Researcher: The target is a DinB-like domain-containing protein from Planctomycetota: MIGQMIADSGQLCIGYAKRLMTGVTQEQFARFAVVGDTVIESNHPAFILGHLSLYPCQVLEQVGANTSAVKPSEKYDALFSKHAKCLDDPNGTLYPPMEEVVEKFFSSHGAAIEALLNADDAVFSTPNPTEHLREKFSTVGSLHGFYLSGHMMLHIGQFSAWRRAMGLGPA

The starting design is a 75-residue minibinder: SDDDEDFSAYDLAMMAVGYLEFTGNPKLFPIILKVFDYYEDIVEADEGVPENSKRNFRGQRLIIKILNEAEKAKQ

Structure prediction before any mutation:
């Protein structure tokens, strides 16, 4: 029950990310948007999707699923954590290739969706193991209910804005 | 901030940008820009918001401003 409610929200957010990728090229993916001569130092899709790909491991762990397929590499943690700096990558040397980042985003979230759908419903009522978030998100279910909905859309909105600045949408 | 996971003014402004993807309505641009203008001083003064996030806030506001100006030019 609760796992499906979270999974449905997460799947909707995943679908928005998929549509936003339409027409995005490898040469654009890790670049700051440019309008005329103005460089806009907002987060680009490589950083956005890379950052979002860090979360599914926590979903799998907290519902008791095996995390080995989705555990972030040390490189992804360093590049995409909440403390990392989003950098312009004109030479394609700082960030992984678009195909890899996109594949990591969709495969990790697909694994989280599957784990949520297969989880024992009782797991979602257990206390949030992240102590400093427990006052706001008291249970595992409430934590993932936000981070696979509003939190994802917070970042997807940045992708949508970047896309529009790049002249890609509406197409 | 003592609680980095609270909804900051930064997070609230970014949620407003997320609403664009649901509707795509260009009439939202001036409304979203007002949200950014309202929170700008609060975000800049918030020691709990990392400098990279403050940079991103300024960048996102600039995008919305540019999109709004382009939309006005079509009218």
């Amino acid at each position: 029950m609760i796992g499906q409610m979270i999974a449905d929200s997460g799947q909707l957010c995943i679908g928005y990310a998929k549509r936003l990728m339409t027409g995005v090229t490898q040469e654009q993916f890790a670049r700051f948007a440019v309008v005329g001569d103005t460089v806009i130092e907002s987060n680009h899709p490589a950083f956005i999707l890379g950052h979002l790909s860090l979360y599914p491991c926590q979903v799998l762990e907290q519902v008791g699923a095996n995390t080995s397929a989705v555990k972030p590499s040390e490189k992804y943690d360093a590049l995409f954590s909440k403390h990392a700096k989003c950098l312009d990558d004109p030479n394609g040397t700082l960030y992984p290739p678009m195909e890899e980042v996109v594949e990591k985003f969709f495969s990790s979230h697909g694994a989280a969706i599957e784990a949520l759908l297969n989880a024992d419903d009782a797991v979602f009522s257990t206390p949030n193991p992240t102590e400093h978030l427990r006052e706001k998100f008291s249970t595992v279910g409430s934590l993932h209910g936000f981070y696979l909905s509003g939190h994802m859309m917070l970042h997807i909105g940045q992708f949508s804005a970047w896309r529009r600045a790049m002249g890609l949408g509406p197409a | 901030s003592d609680d980095d996971e609270d909804f900051s003014a930064y997070d609230l402004a970014m949620m407003a940008v997320g609403y664009l993807e649901f509707t795509g309505n260009p009439k939202l641009f001036p409304i979203i820009l007002k949200v950014f203008d309202y929170y700008e001083d609060i975000v800049e003064a918030d020691e709990g918001v990392p400098e990279n996030s403050k940079r991103n806030f300024r960048g996102q506001r600039l995008i919305i401003k540019i999109l709004n100006e382009a939309e006005k030019a079509k009218q």

How does it sit?

Modeller: The binder's first helix lays Met14 and Met15 against target Leu154, and Phe22 against target Tyr16 and Met153. Its third helix pairs Arg55 with target Glu41, hydrogen-bonds through Asn56, and rests Ile63 on target Ile40, Ala161 and Ala165. The acidic opening loop reaches target His132 and Lys136. All structures and binding outcomes here are computed, not measured.

Researcher: What is the verdict on aspartate 3 to tyrosine with arginine 55 to histidine?

Modeller: Predicted to be detrimental. Tyr3 finds new contacts with target Leu54 and Tyr55. His55 hydrogen-bonds to target Glu41, but gives up arginine's salt bridge there and its bond to the target's Cys86 backbone. The pose also shifts, and neither mutation can be blamed alone.

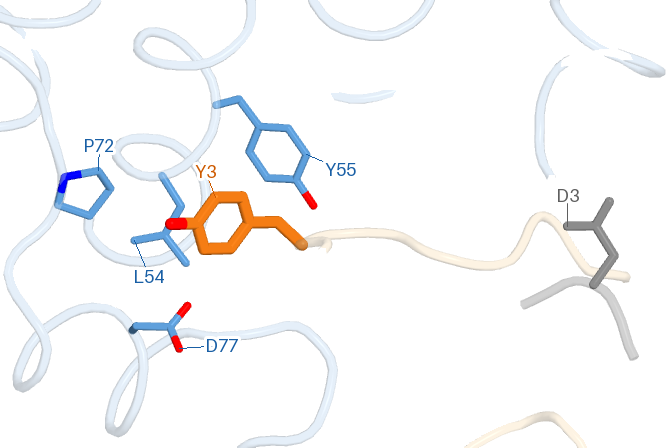
Aspartate 3 to tyrosine near target Leu54 and Tyr55, with the old side chain gray, the new one orange and target residues blue. These views use one predicted model apiece and draw its polar contacts as dashes; the text follows the consensus of the predictions, so the two can differ.

Researcher: Would a mutant with phenylalanine 22 to tyrosine and aspartate 41 to proline be preferred over the running best?

Modeller: Yes, it is predicted to bind better, and both mutations carry forward. Tyr22 keeps the ring against target Tyr16 and Met153, while position 41, in the second helix, has no stable contact before or after. The contacts don't explain the gain or say which mutation supplies it.

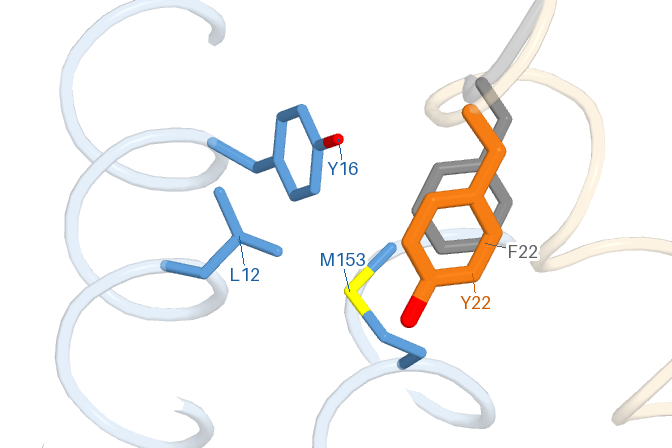
Phenylalanine 22 to tyrosine beside target Tyr16 and Met153.

Researcher: Does phenylalanine 29 to tyrosine outperform the running best?

Modeller: No, predicted binding is on par, so Phe29 stays. Either ring, on the second helix, only grazes target Arg164, and the added hydroxyl finds no partner on the target.

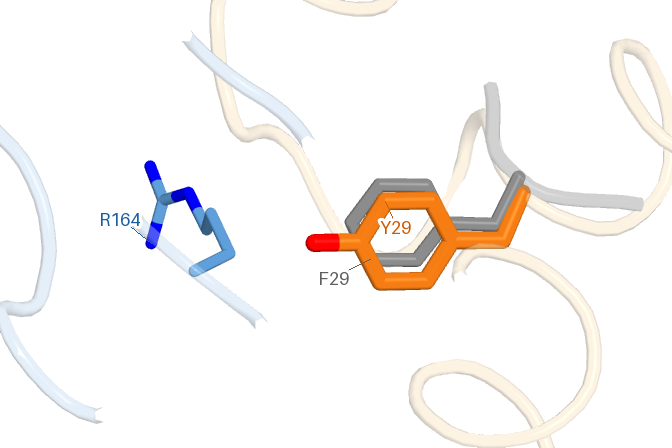
Phenylalanine 29 to tyrosine beside target Arg164.

Researcher: Your verdict on valine 17 to alanine with isoleucine 63 to valine?

Modeller: Strongly detrimental in the prediction. Ala17 loses valine's contact with target Gly157, and Val63 keeps target Ile40 and Ala161 but no longer reaches Ala165. Trimming nonpolar side chains on both contacting helices probably loosens the fit, though their shares are unknown.

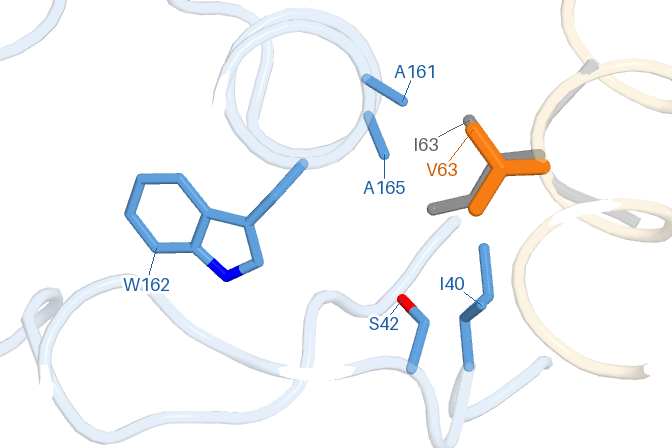
Isoleucine 63 to valine among target Ile40, Ala161 and Ala165.

Researcher: Would leucine 28 to alanine be preferred?

Modeller: Yes, modelled binding improves, and Ala28 joins the running best. Neither residue has a steady target contact from the second helix, so the effect looks indirect. The first helix's contacts rearrange: Met15 and Tyr19 gain target Gly150, and Tyr19 gains Met153, while Val17 leaves target Gly157 and Glu21 leaves target Tyr16 and Leu20.

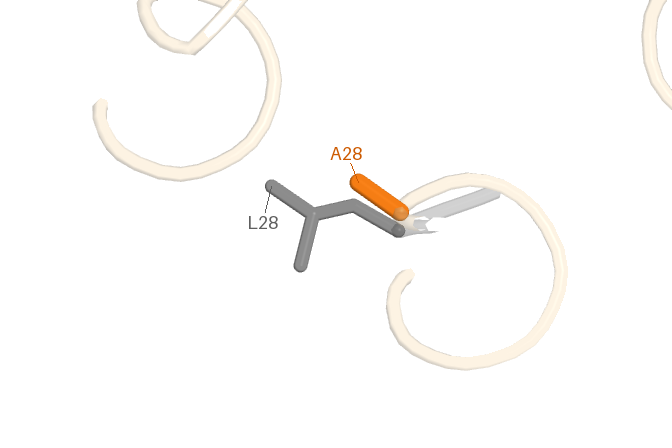
Leucine 28 to alanine, with no target residue close enough to draw.

Researcher: Does methionine 15 to alanine with tyrosine 22 to asparagine beat the running best?

Modeller: No, it is predicted to underperform. Ala15 touches target Leu154 in place of Gly150. Asn22 adds hydrogen bonds to target Tyr16 and the Met153 backbone. Those bonds may not repay the loss of two large side chains' nonpolar surface, but the mutations aren't separated.

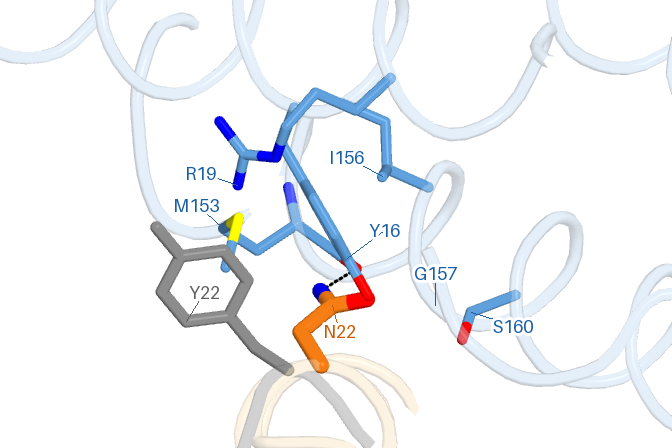
Tyrosine 22 to asparagine near target Tyr16 and Met153.

Researcher: And the verdict on alanine 45 to lysine?

Modeller: Detrimental, as computed. This second-helix position makes no lasting contact with the target as either residue, so the interface offers no explanation.

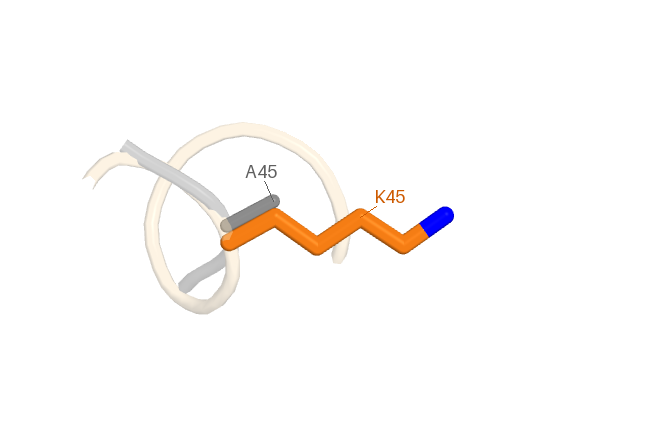
Alanine 45 to lysine, with no target residue close enough to draw.

Researcher: Would glutamine 60 to asparagine engage the target better?

Modeller: No, the running best is predicted to bind better. From the third helix, Gln60 lies against target Ser42 and Gln158 and hydrogen-bonds to the latter's backbone. Asn60 has the same amide but is one carbon shorter, and only brushes them. Reach seems to matter.

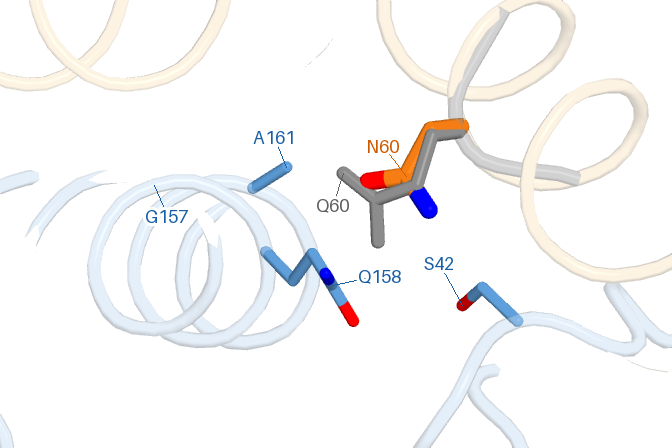
Glutamine 60 to asparagine near target Ser42 and Gln158.

Researcher: Does glutamine 60 to leucine outperform the running best?

Modeller: No, its predicted binding is weaker. Leu60 keeps contact with target Ser42 and Gln158, but its side chain cannot hydrogen-bond, and binder Asp11, Met15 and Phe29 lose contacts too. Taken with asparagine, this suggests that the polar site suits glutamine's combination of length and amide.

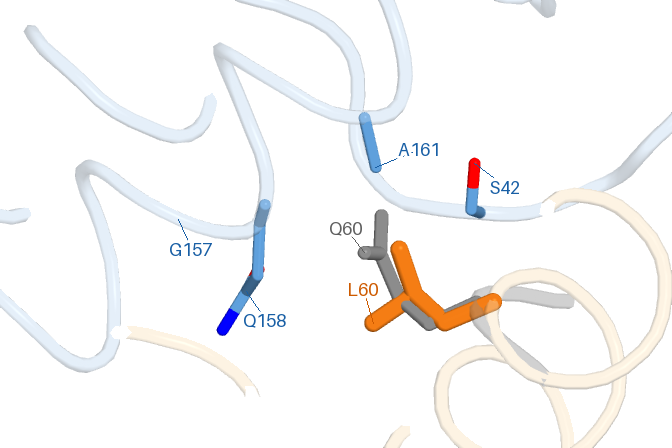
Glutamine 60 to leucine near target Ser42 and Gln158.

Researcher: What is the verdict on proline 50 to isoleucine?

Modeller: The prediction is unfavorable. Pro50, in the loop before the third helix, skims target Lys82 and His83. Ile50 sits more firmly on His83, but binder Asn52 loses its hydrogen bond to target Asn43. Proline's rigidity may help position that neighbor.

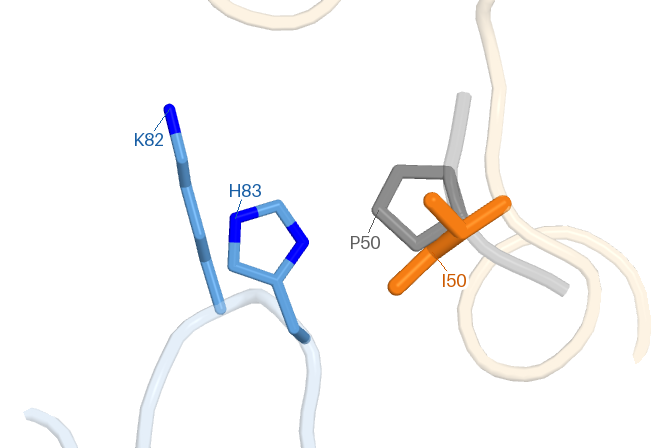
Proline 50 to isoleucine near target Lys82 and His83.

Researcher: Would methionine 14 to isoleucine be preferred?

Modeller: No, it is predicted to bind far worse. Met14 spans target Leu154 and Gln158, whereas the shorter, branched Ile14 reaches only Leu154. Along the same helix, Glu21 loses its side-chain hydrogen bond to target Ser160 and its salt bridge to target Arg164. A long, flexible side chain here may help seat the whole helix.

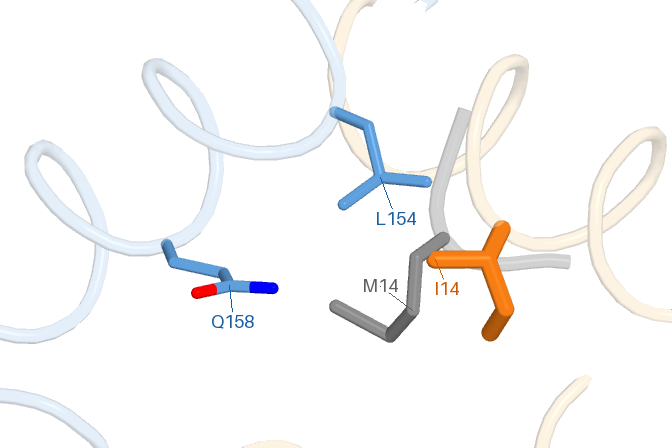
Methionine 14 to isoleucine beside target Leu154 and Gln158.

Researcher: Does tyrosine 19 to aspartate with asparagine 56 to isoleucine improve on the running best?

Modeller: No, it falls far behind in predicted binding. Tyr19 covers target Gly150 and Met153, while the small, charged Asp19 hardly meets Met153. Ile56 still touches target Asn43 but loses asparagine's hydrogen bonds to that residue's backbone and to target Gln158. Either mismatch could contribute.

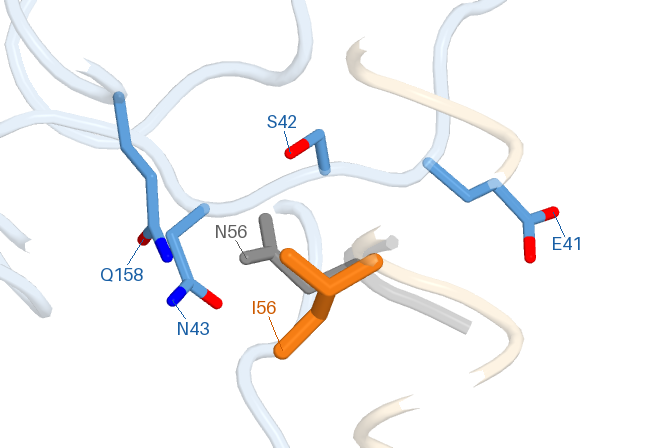
Asparagine 56 to isoleucine near target Asn43 and Gln158.

Researcher: Your verdict on phenylalanine 7 to leucine with arginine 55 to glutamate?

Modeller: Predicted to be strongly detrimental. In the opening loop, Leu7 keeps target Lys136 and Phe146 and adds Phe137. Glu55 turns a like-charge encounter with target Lys85 into a salt bridge, but abandons target Glu41 and the Cys86 backbone. The charge reversal is a plausible cause, though both mutants that replace Arg55 carry another mutation.

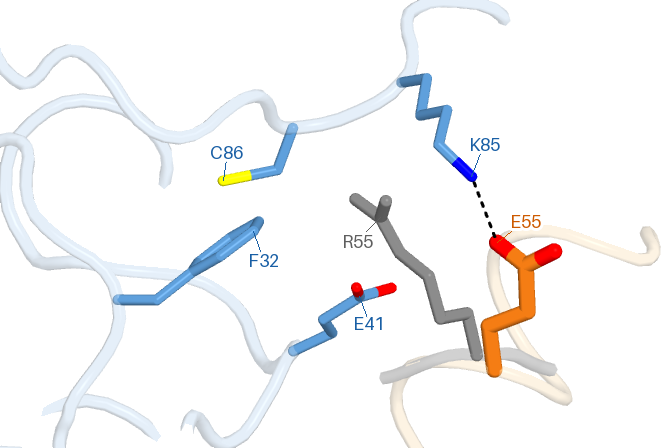
Arginine 55 to glutamate near target Glu41, Lys85 and Cys86.

Researcher: Would aspartate 6 to glycine be preferred?

Modeller: No, the prediction favors the running best. There, Asp6 forms a salt bridge with target Lys82 and a hydrogen bond with target His132. Gly6 makes neither, which probably leaves the opening loop more flexible and less well tethered.

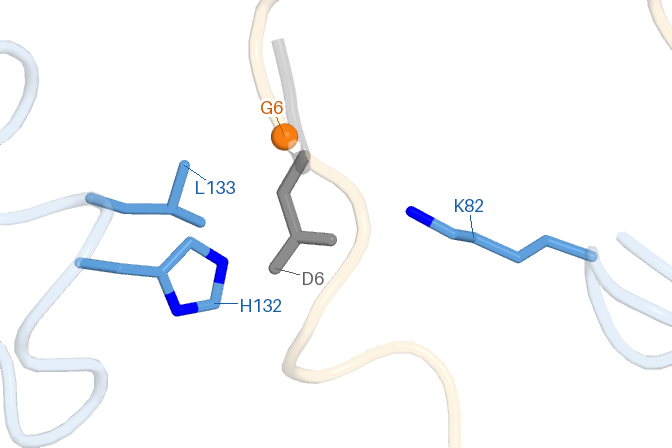
Aspartate 6 to glycine near target Lys82, His132 and Leu133.

Researcher: Does glutamate 21 to asparagine with isoleucine 64 to leucine outperform the running best?

Modeller: No, modelled binding is weaker. Asn21 trades glutamate's bonds with target Ser160 and Arg164 for a hydrogen bond to the target's Gly157 backbone. Leu64, like isoleucine, just grazes target Ala161. The lost salt bridge is the likelier cause, but this pair cannot establish that.

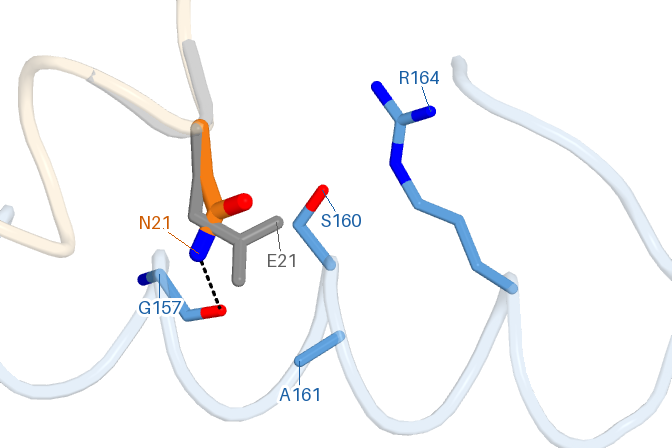
Glutamate 21 to asparagine near target Gly157, Ser160 and Arg164.

Researcher: What is the verdict on glutamate 21 to valine?

Modeller: Detrimental in the model. Val21 rests on target Ser160 and Ala161, and its backbone hydrogen-bonds to target Arg164, but the salt bridge and the bond to Ser160 are gone. Both neutral replacements appear in weaker mutants, suggesting that this site favors a negative charge.

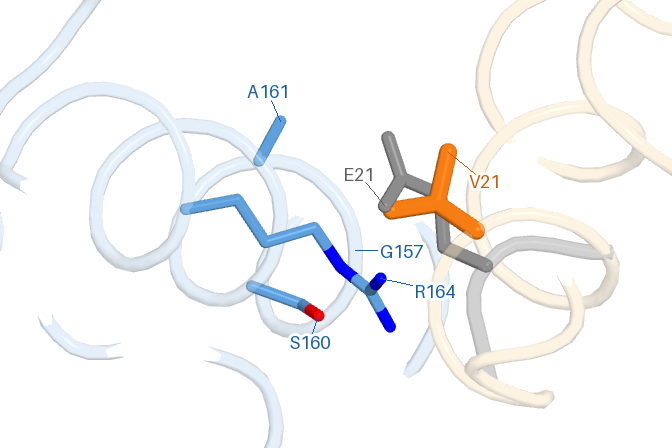
Glutamate 21 to valine near target Ser160, Ala161 and Arg164.

Researcher: Would asparagine 56 to isoleucine be preferred on its own?

Modeller: No, it is expected to bind worse. The hydrogen bonds to target Asn43 and Gln158 disappear, and nearby binder Asn52 loses its bonds to target Asn43 and Cys86, so the amide seems to support a polar network. The drop is smaller than with Asp19 included, implying that replacing Tyr19 adds its own cost.

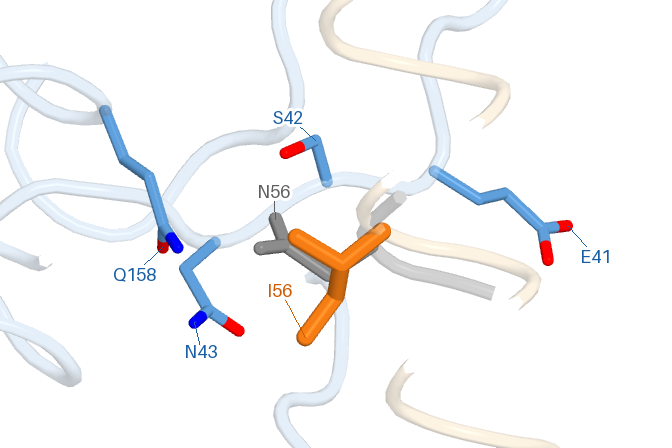
Asparagine 56 to isoleucine near target Ser42, Asn43 and Gln158.

Researcher: Does isoleucine 64 to tyrosine outperform the running best?

Modeller: Yes, it is predicted to bind better, and it is kept. Where isoleucine only skims target Ala161 from the third helix, the larger ring settles against it, plausibly filling space that the small alanine leaves open. Binder Asp3 also gains contact with target Lys82, and Glu21 with target Arg164. Gln60 loses its bond to the target's Gln158 backbone, so that bond is evidently not essential.

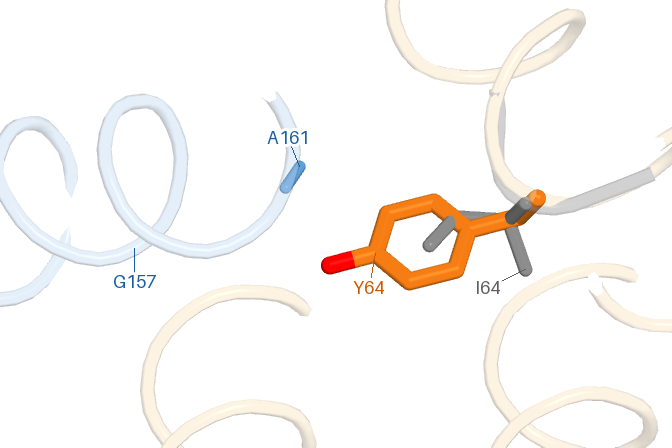
Isoleucine 64 to tyrosine near target Gly157 and Ala161.

Researcher: Which design is best overall?

Modeller: That mutant, which carries Tyr22, Ala28, Pro41 and Tyr64. It is predicted to bind far better than the start, with a confidently modelled interface.

Its sequence is: SDDDEDFSAYDLAMMAVGYLEYTGNPKAFPIILKVFDYYEPIVEADEGVPENSKRNFRGQRLIYKILNEAEKAKQ

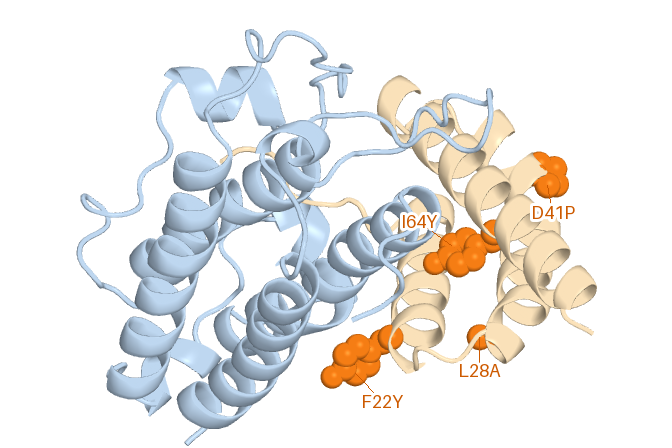
The final complex, with the target pale blue, the binder pale orange and side chains that differ from the start as orange spheres.

Researcher: What does this target want from a binder?

Modeller: The predictions favor large side chains over the target helix running from Gly150 to Ala165: a long, flexible methionine at binder position 14, and aromatic rings at 19 and 64. Met15, Tyr22 and Ile63 belong to that surface too, though they change only in paired mutations.

Around it, they favor matched polar groups: Glu21 for target Ser160 and Arg164, Asn56 for target Asn43 and Gln158, Gln60 for target Ser42 and Gln158, Asp6 near target His132, and probably Arg55 for target Glu41. Pro50 is worth keeping, as are Ala28 and Ala45 away from the interface.

They disfavor shortening the side chains that carry the interface, branching at position 14, and replacing well-paired charges or amides with nonpolar groups, even where contact with the target survives.